# Substitutions in a minibinder designed against a cupin domain

The target was a cupin domain-containing protein from Actinomycetes.

Target sequence: MSTQEIAKVAAADIEPNRRRGGELRVVLGPKTAGATTGFLGVLTMAPGDYVSEHYHPYSEEFLYVVRGTLLVRVDSEPVELAAGEGLLVPINARHSVRNTSDEPAEAVFHLCPLAPRPELGHVDTESLPRPDEAQPGVGASR

Starting binder sequence: QLTPKERRRRYLKRLLRSYEKMAAELAEFIEEARQELRDNPDGDPEYIREVRAEIERFELMLQQAQARVRQLRAELANQ

Predicted complex (target, then binder):
């Protein structure tokens, strides 16, 4: 019996990405943990934060709210999520996320499968709040 | 104003189109990678191994996308 190395990554060790708004940390993925099928991270949103509209042409997105509330628009239709609720965003569905409350919110997101190449994983449909910031470091499976 | 059943059908049709597009793009990527191998028969062995691994991975993704297309077509045909 043998056990391969177990990847454990703390969100605190990941620099937040703010390219689309909010604070997004890819915690487990190809780059951080050698993942081969998807990635998982944490989205932290201060009151009033807005994550700009985009879609994923190769991946479904699973979003689960851990704390607070978030308003997610999927193809323009509003869906409010409270702590303990999850949402499945299908491939190619345009979505944006806003914290309309006066309290912080936190969510876990997971995307699978991985895009064939990392740069194909997201398509923006709205102007980015920080277009000069690099993409989140998801990486590619080898 | 759409009924729940009509909304479900529209959703399934959009999803079907999405997976059909994904399958077409993966087929293109696979052919590009296969062409790369044909164009570089004496290429660096490590690079060639990486391209072959890429083809294997994309073929699995294509297989899965095609399975989803078949499932969605069957679901739409059955209402």
């Amino acid at each position: 019996m043998s056990t391969q190395e177990i990847a454990k990554v703390a969100a605190a060790d990941i620099e937040p990405n703010r390219r689309r708004g909010g604070e997004l940390r890819v915690v487990l993925g190809p780059k951080t943990a050698g993942a081969t099928t998807g990635f998982l991270g944490v989205l932290t949103m201060a009151p009033g934060d807005y994550v700009s509209e985009h879609y994923h042409p190769y991946s479904e997105e699973f979003l689960y709210v851990v704390r607070g509330t978030l308003l997610v628009r999927v193809d323009s239709e509003p869906v409010e999520l409270a702590a303990g609720e999850g949402l499945l965003v299908p491939i190619n569905a345009r979505h944006s996320v806003r914290n309309t409350s006066d309290e912080p919110a936190e969510a876990v997101f997971h995307l699978c499968p991985l895009a064939p190449r990392p740069e194909l994983g997201h398509v923006d449909t709205e102007s980015l709040p920080r277009p000069d910031e690099a993409q989140p470091g998801v990486g590619a499976s080898r | 104003q759409l009924t729940p059943k009509e909304r479900r059908r529209r959703y399934l049709k959009r999803l079907l189109r999405s997976y059909e597009k994904m399958a077409a793009e993966l087929a293109e990527f696979i052919e590009e990678a296969r062409q790369e191998l044909r164009d570089n028969p004496d290429g660096d062995p490590e690079y060639i191994r990486e391209v072959r691994a890429e083809i294997e991975r994309f073929e699995l993704m294509l297989q899965q996308a095609q399975a989803r297309v078949r499932q969605l077509r069957a679901e739409l045909a059955n209402q």

All structures and changes in binding described here came from computation, not experiment.

## 1. Leu26Gly/Arg68Trp

In the starting design, which served as the first template, Leu26 (helix 1) lay against target Pro116, and Arg68 (helix 2) grazed target Glu60. The double substitution was predicted to be severely damaging. No reliable complex emerged. Glycine may have removed packing and weakened the helix, but the tryptophan could also have contributed.

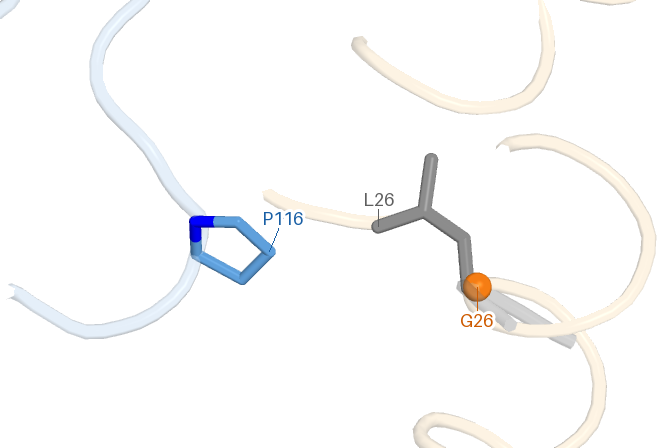
Leu26Gly overlaid on the template pose, with the old side chain in gray, the new residue in orange and target Pro116 in blue. Here and below, any dashes link polar atoms that lie close in one sampled model; the text goes by what most predictions agree on, which may be fewer bonds.

## 2. Arg57Asp

Arg57, on binder helix 2, made marginal contact with target Pro116 and Ser141. Reversing its charge was predicted to be damaging. Asp57 formed a salt bridge with target Arg142, which apparently did not make up for losing the longer side chain.

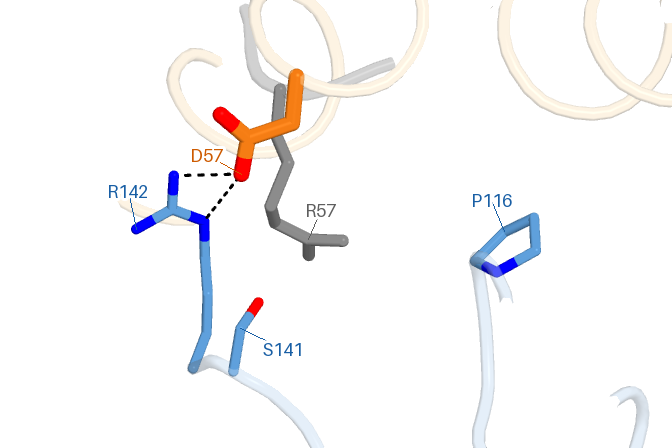
Arg57Asp with target Pro116, Ser141 and Arg142.

## 3. Arg52Glu

Binder Arg52, also on helix 2, had no persistent contact with the target. Glutamate was predicted to be tolerated but was not retained. It likewise found no partner, suggesting that charge mattered little here.

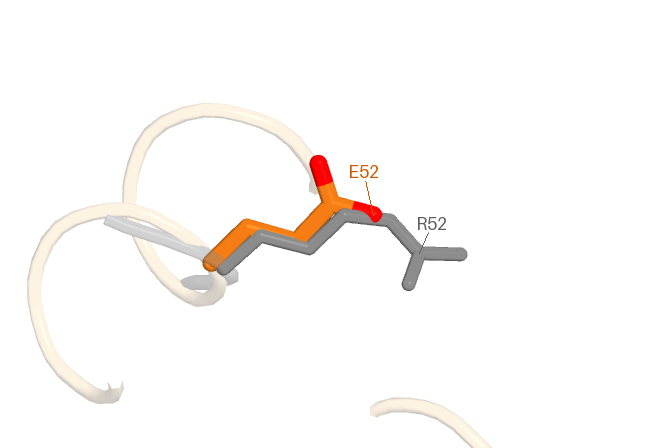
Arg52Glu, with no target residue near enough to draw.

## 4. Phe29Ser/Arg57Leu

Phe29, on binder helix 1, covered target Pro116 and Leu120, while Arg57 skirted target Pro116 and Ser141. This step was predicted to be highly damaging, and the variant could not be placed with confidence. Loss of the ring's nonpolar packing was a plausible cause, though inseparable from loss of the arginine.

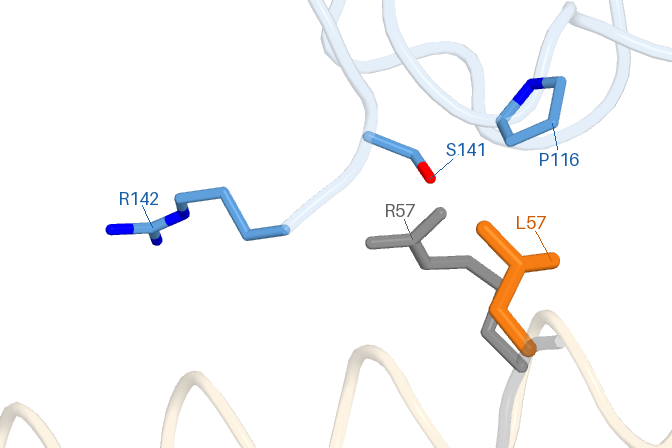
Arg57Leu overlaid on the template pose, near target Pro116, Ser141 and Arg142.

## 5. Tyr19Phe

Binder Tyr19 rested on target Ile91 from helix 1. Removing its hydroxyl was predicted to be damaging. Phe19 lost that packing and only brushed target Pro113, so the hydroxyl may have helped position the ring.

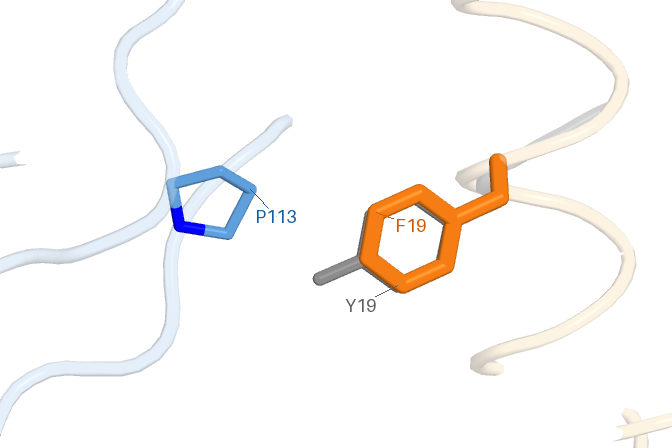
Tyr19Phe near target Pro113, with the template overlaid on the new pose.

## 6. Arg14Gly/Leu15Asp

On binder helix 1, Arg14 formed a salt bridge with target Asp75, and Leu15 lightly contacted target Pro90 and Ile91. Together, the substitutions were predicted to be damaging. Gly14 had no lasting contact, and Asp15 just reached target Asn92. Binder Tyr11 and Ser18 let go of the target's Pro90–Asn92 loop, while binder Leu26 and Met61 gained packing against target Tyr58, and Phe29 against target Arg117. The binder seemed to have shifted away from that loop, for which either substitution could have been responsible.

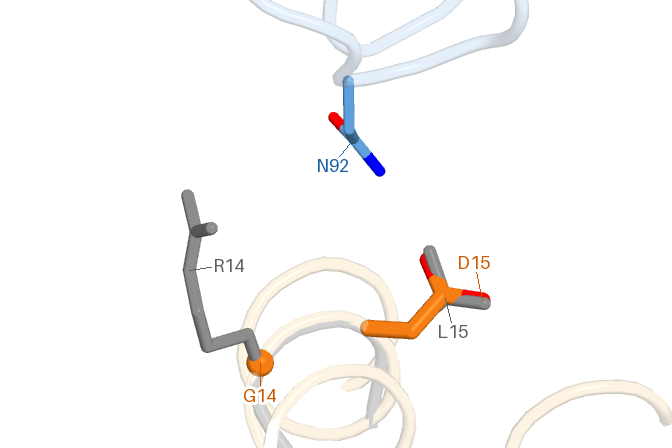
Arg14Gly/Leu15Asp near target Asn92, with the template overlaid on the new pose.

## 7. Leu26Arg

Binder Leu26, adjoining target Pro116, was next replaced alone. Arginine was predicted to be severely damaging and gave no dependable binding mode. A long, charged side chain probably suited this largely nonpolar patch poorly.

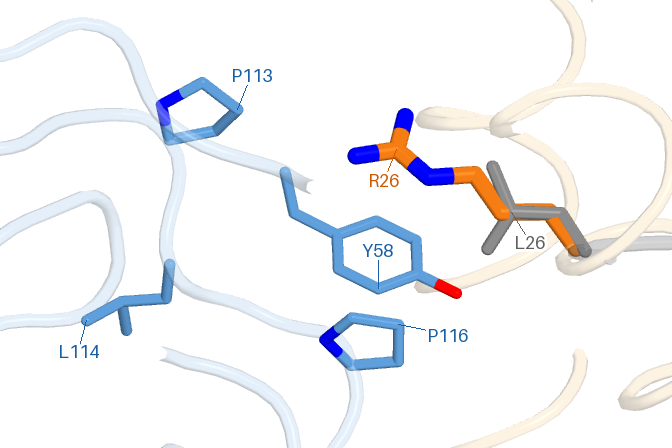
Leu26Arg overlaid on the template pose, among target Tyr58, Pro113, Leu114 and Pro116.

## 8. Phe29Lys

Lysine replaced the binder ring that spanned target Pro116 and Leu120. The substitution was predicted to be damaging. Lys29 kept contact with Leu120 but sat near target Arg117, and binder Leu26 gained packing against target Tyr58. Charge repulsion and the lost Pro116 contact likely outweighed that gain.

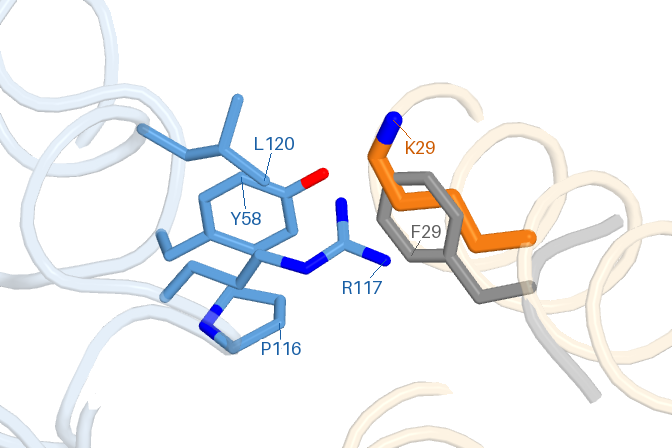
Phe29Lys with target Tyr58, Pro116, Arg117 and Leu120.

## 9. Phe58Tyr/Arg68Gln

On binder helix 2, Phe58 leaned on target Pro116, and Arg68 just reached target Glu60. Changing both was predicted to be damaging. Tyr58 kept the packing and added a hydrogen bond to the Pro116 backbone, but Gln68 made no sustained contact, and binder Glu54 lost its salt bridge with target Arg117. The new bond apparently did not offset the losses, and neither substitution could be singled out.

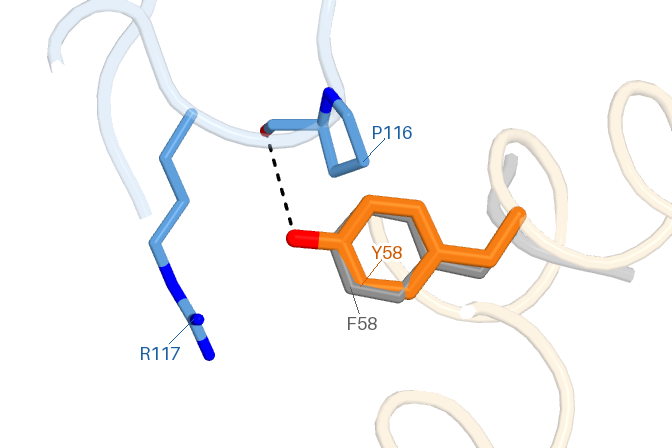
Phe58Tyr with target Pro116 and Arg117.

## 10. Met22Phe

Met22, on binder helix 1, nestled against target Tyr58. Phenylalanine was predicted to be highly damaging, leaving the bound arrangement uncertain. A rigid ring may not have fitted where flexible methionine did.

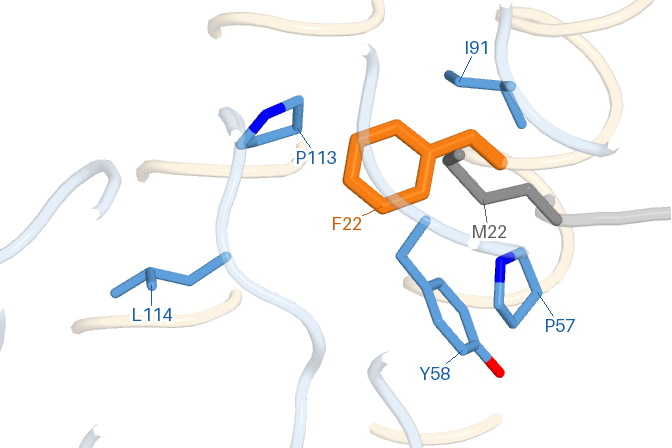
Met22Phe among target Pro57, Tyr58, Ile91, Pro113 and Leu114.

## 11. Ala27Pro

Ala27, on binder helix 1, made no consistent target contact. Proline was predicted to be advantageous, and the variant became the template. Pro27 did not engage the target either. However, binder Glu32 took over from Glu54 as the salt-bridge partner of target Arg117, and binder Arg57 packed against target Leu114 and hydrogen-bonded to its backbone. Binder Met61 lost its packing against target Pro116. Proline often bends helices and may have repositioned the binding face.

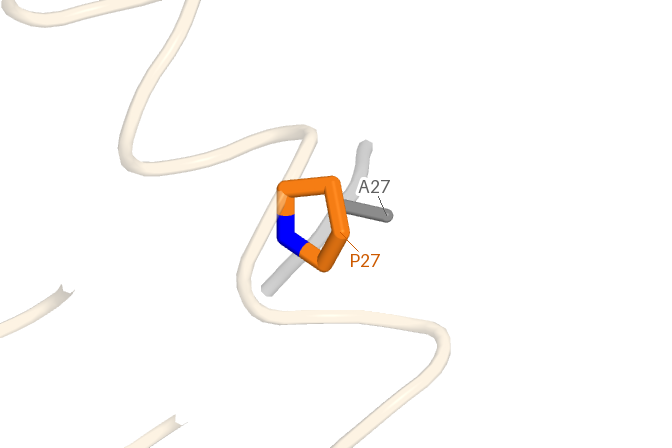
Ala27Pro, with no target residue close enough to show.

## 12. Arg57Val

Binder Arg57 now hydrogen-bonded to the backbone of target Leu114 and Ala115 and lay along Leu114. Valine was predicted to be severely damaging. No convincing complex was obtained, plausibly because its short, nonpolar side chain could not supply those bonds.

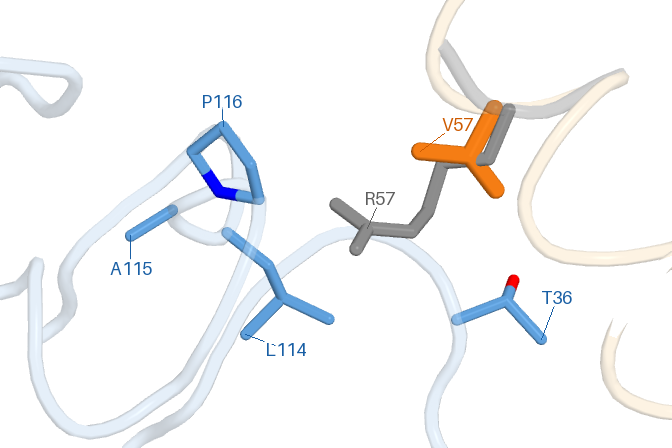
Arg57Val overlaid on the template pose, near target Thr36, Leu114, Ala115 and Pro116.

## 13. Arg14Trp

This step replaced the binder arginine paired with target Asp75. Tryptophan was predicted to be tolerated, and the template stayed unchanged. Trp14 lay against target Pro90, Asn92 and Ala93, suggesting that broad packing could stand in for the salt bridge.

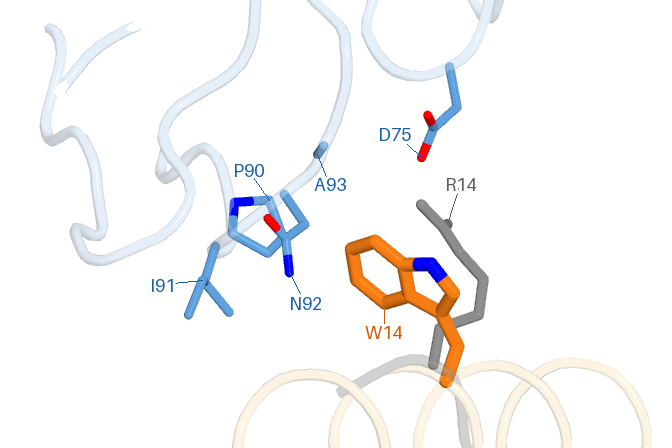
Arg14Trp with target Asp75 and Pro90 through Ala93.

## 14. Ser18Asn

Ser18, on binder helix 1, sat against target Ile91 and Asn92 and hydrogen-bonded to the latter. The change to asparagine was predicted to be highly damaging. The variant had no well-defined position on the target, perhaps because the site left too little room for a larger polar group.

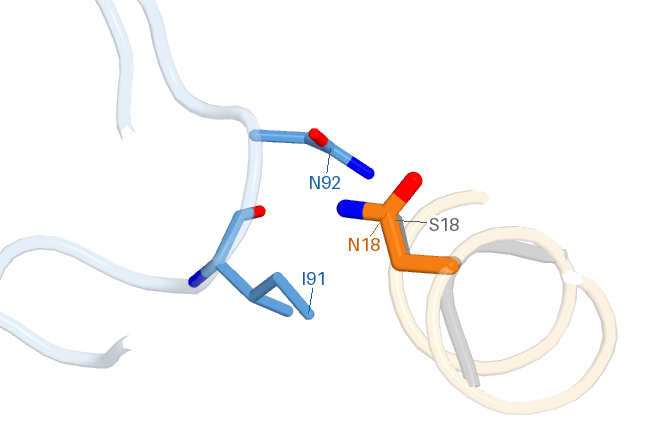
Ser18Asn overlaid on the template pose, beside target Ile91 and Asn92.

## 15. Tyr11Phe/Glu50Asp

Binder Tyr11 (helix 1) contacted target Pro90, and Glu50 (helix 2) lay against target Arg142. The pair of substitutions was predicted to be advantageous and joined Ala27Pro in the template. Phe11 preserved the Pro90 contact, whereas Asp50 only grazed target Ser141 and Arg142. Binder Val51 gained packing against Arg142, and binder Arg57 lost its packing against target Leu114. The shorter acid may have let Arg142 settle differently, but neither substitution was tested alone.

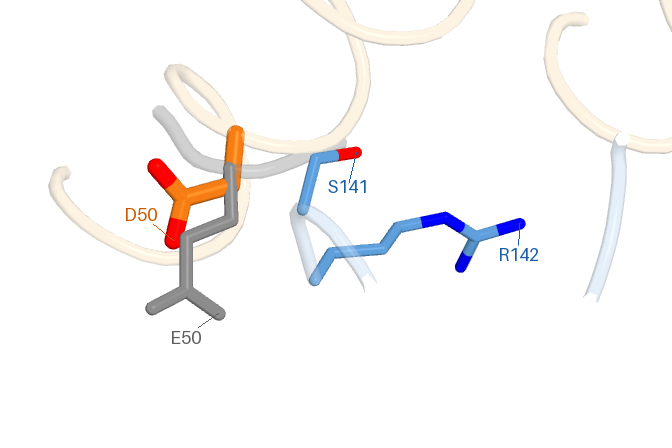
Glu50Asp with target Ser141 and Arg142.

## 16. Glu36Gln/Arg57Val

Binder Glu36 (helix 1) brushed target Arg142, and Arg57 still bonded to the backbone of target Leu114 and Ala115. The combination was predicted to be severely damaging. Gln36 had no stable contact, Val57 scarcely reached target Thr36, and binder Tyr47 lost its hydrogen bond to Arg142. Given step 12, the valine was the likelier cause.

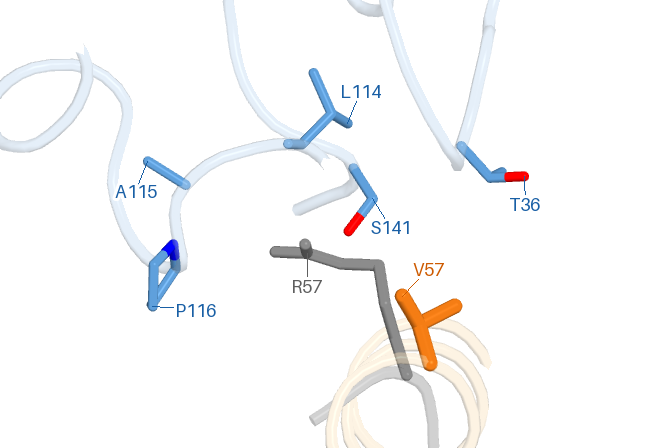
Arg57Val with target Thr36, Leu114, Ala115, Pro116 and Ser141.

## 17. Ala33Gly/Phe58Leu

Binder Ala33 (helix 1) made glancing contact with target Arg142, and Phe58 rested on target Pro116. Predicted to be tolerated, the pair brought no clear gain and was not kept. Gly33 lost contact, while Leu58 maintained the Pro116 packing. Binder Asp50, Arg57 and Met61 gained packing against target Arg142, Leu114 and Tyr58, respectively. Arg142 lost its packing with binder Val51 and its salt bridge with binder Glu54, so gains and losses may have cancelled.

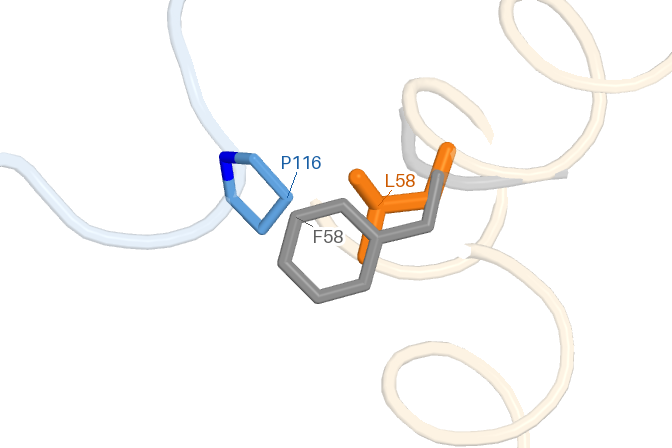
Phe58Leu with target Pro116.

## Final design and target preferences

The best design, from step 15, carried Tyr11Phe/Ala27Pro/Glu50Asp. It was predicted to be a large improvement on the start, with a confidently modelled interface.

Final binder sequence: QLTPKERRRRFLKRLLRSYEKMAAELPEFIEEARQELRDNPDGDPEYIRDVRAEIERFELMLQQAQARVRQLRAELANQ

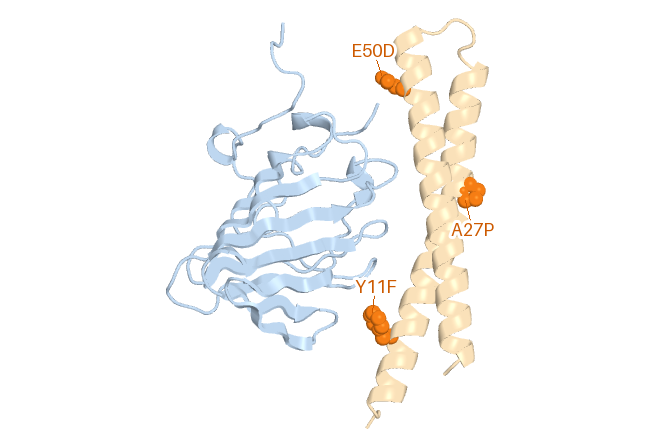
The final complex, with the target in pale blue, the binder in pale orange and the Tyr11Phe/Ala27Pro/Glu50Asp side chains as orange spheres.

The predictions favored nonpolar binder side chains around target Tyr58, Pro116 and Leu120: flexible Met22, Phe29 and a hydrophobic residue at 58. Leucine was much preferred to arginine at 26, although it was not among the final design's main contacts. Along the target's Pro90–Asn92 loop, they favored an aromatic ring at binder position 11, a small hydrogen-bonding Ser18 and Tyr19 with its hydroxyl. Position 14 accepted either arginine for charge pairing or tryptophan for packing.

Among polar contacts, the best supported was that of binder Arg57 with the backbone of target Leu114 and Ala115. The final model also paired binder Glu32 with target Arg117 and gathered binder Tyr47, Val51 and Glu54 around target Arg142, although these positions were never varied. Proline at 27 was favored without contacting the target.

The predictions argued against positive charge at binder positions 26 and 29, bulkier side chains at 18 and 22, and removal of either the Tyr19 hydroxyl or Arg57.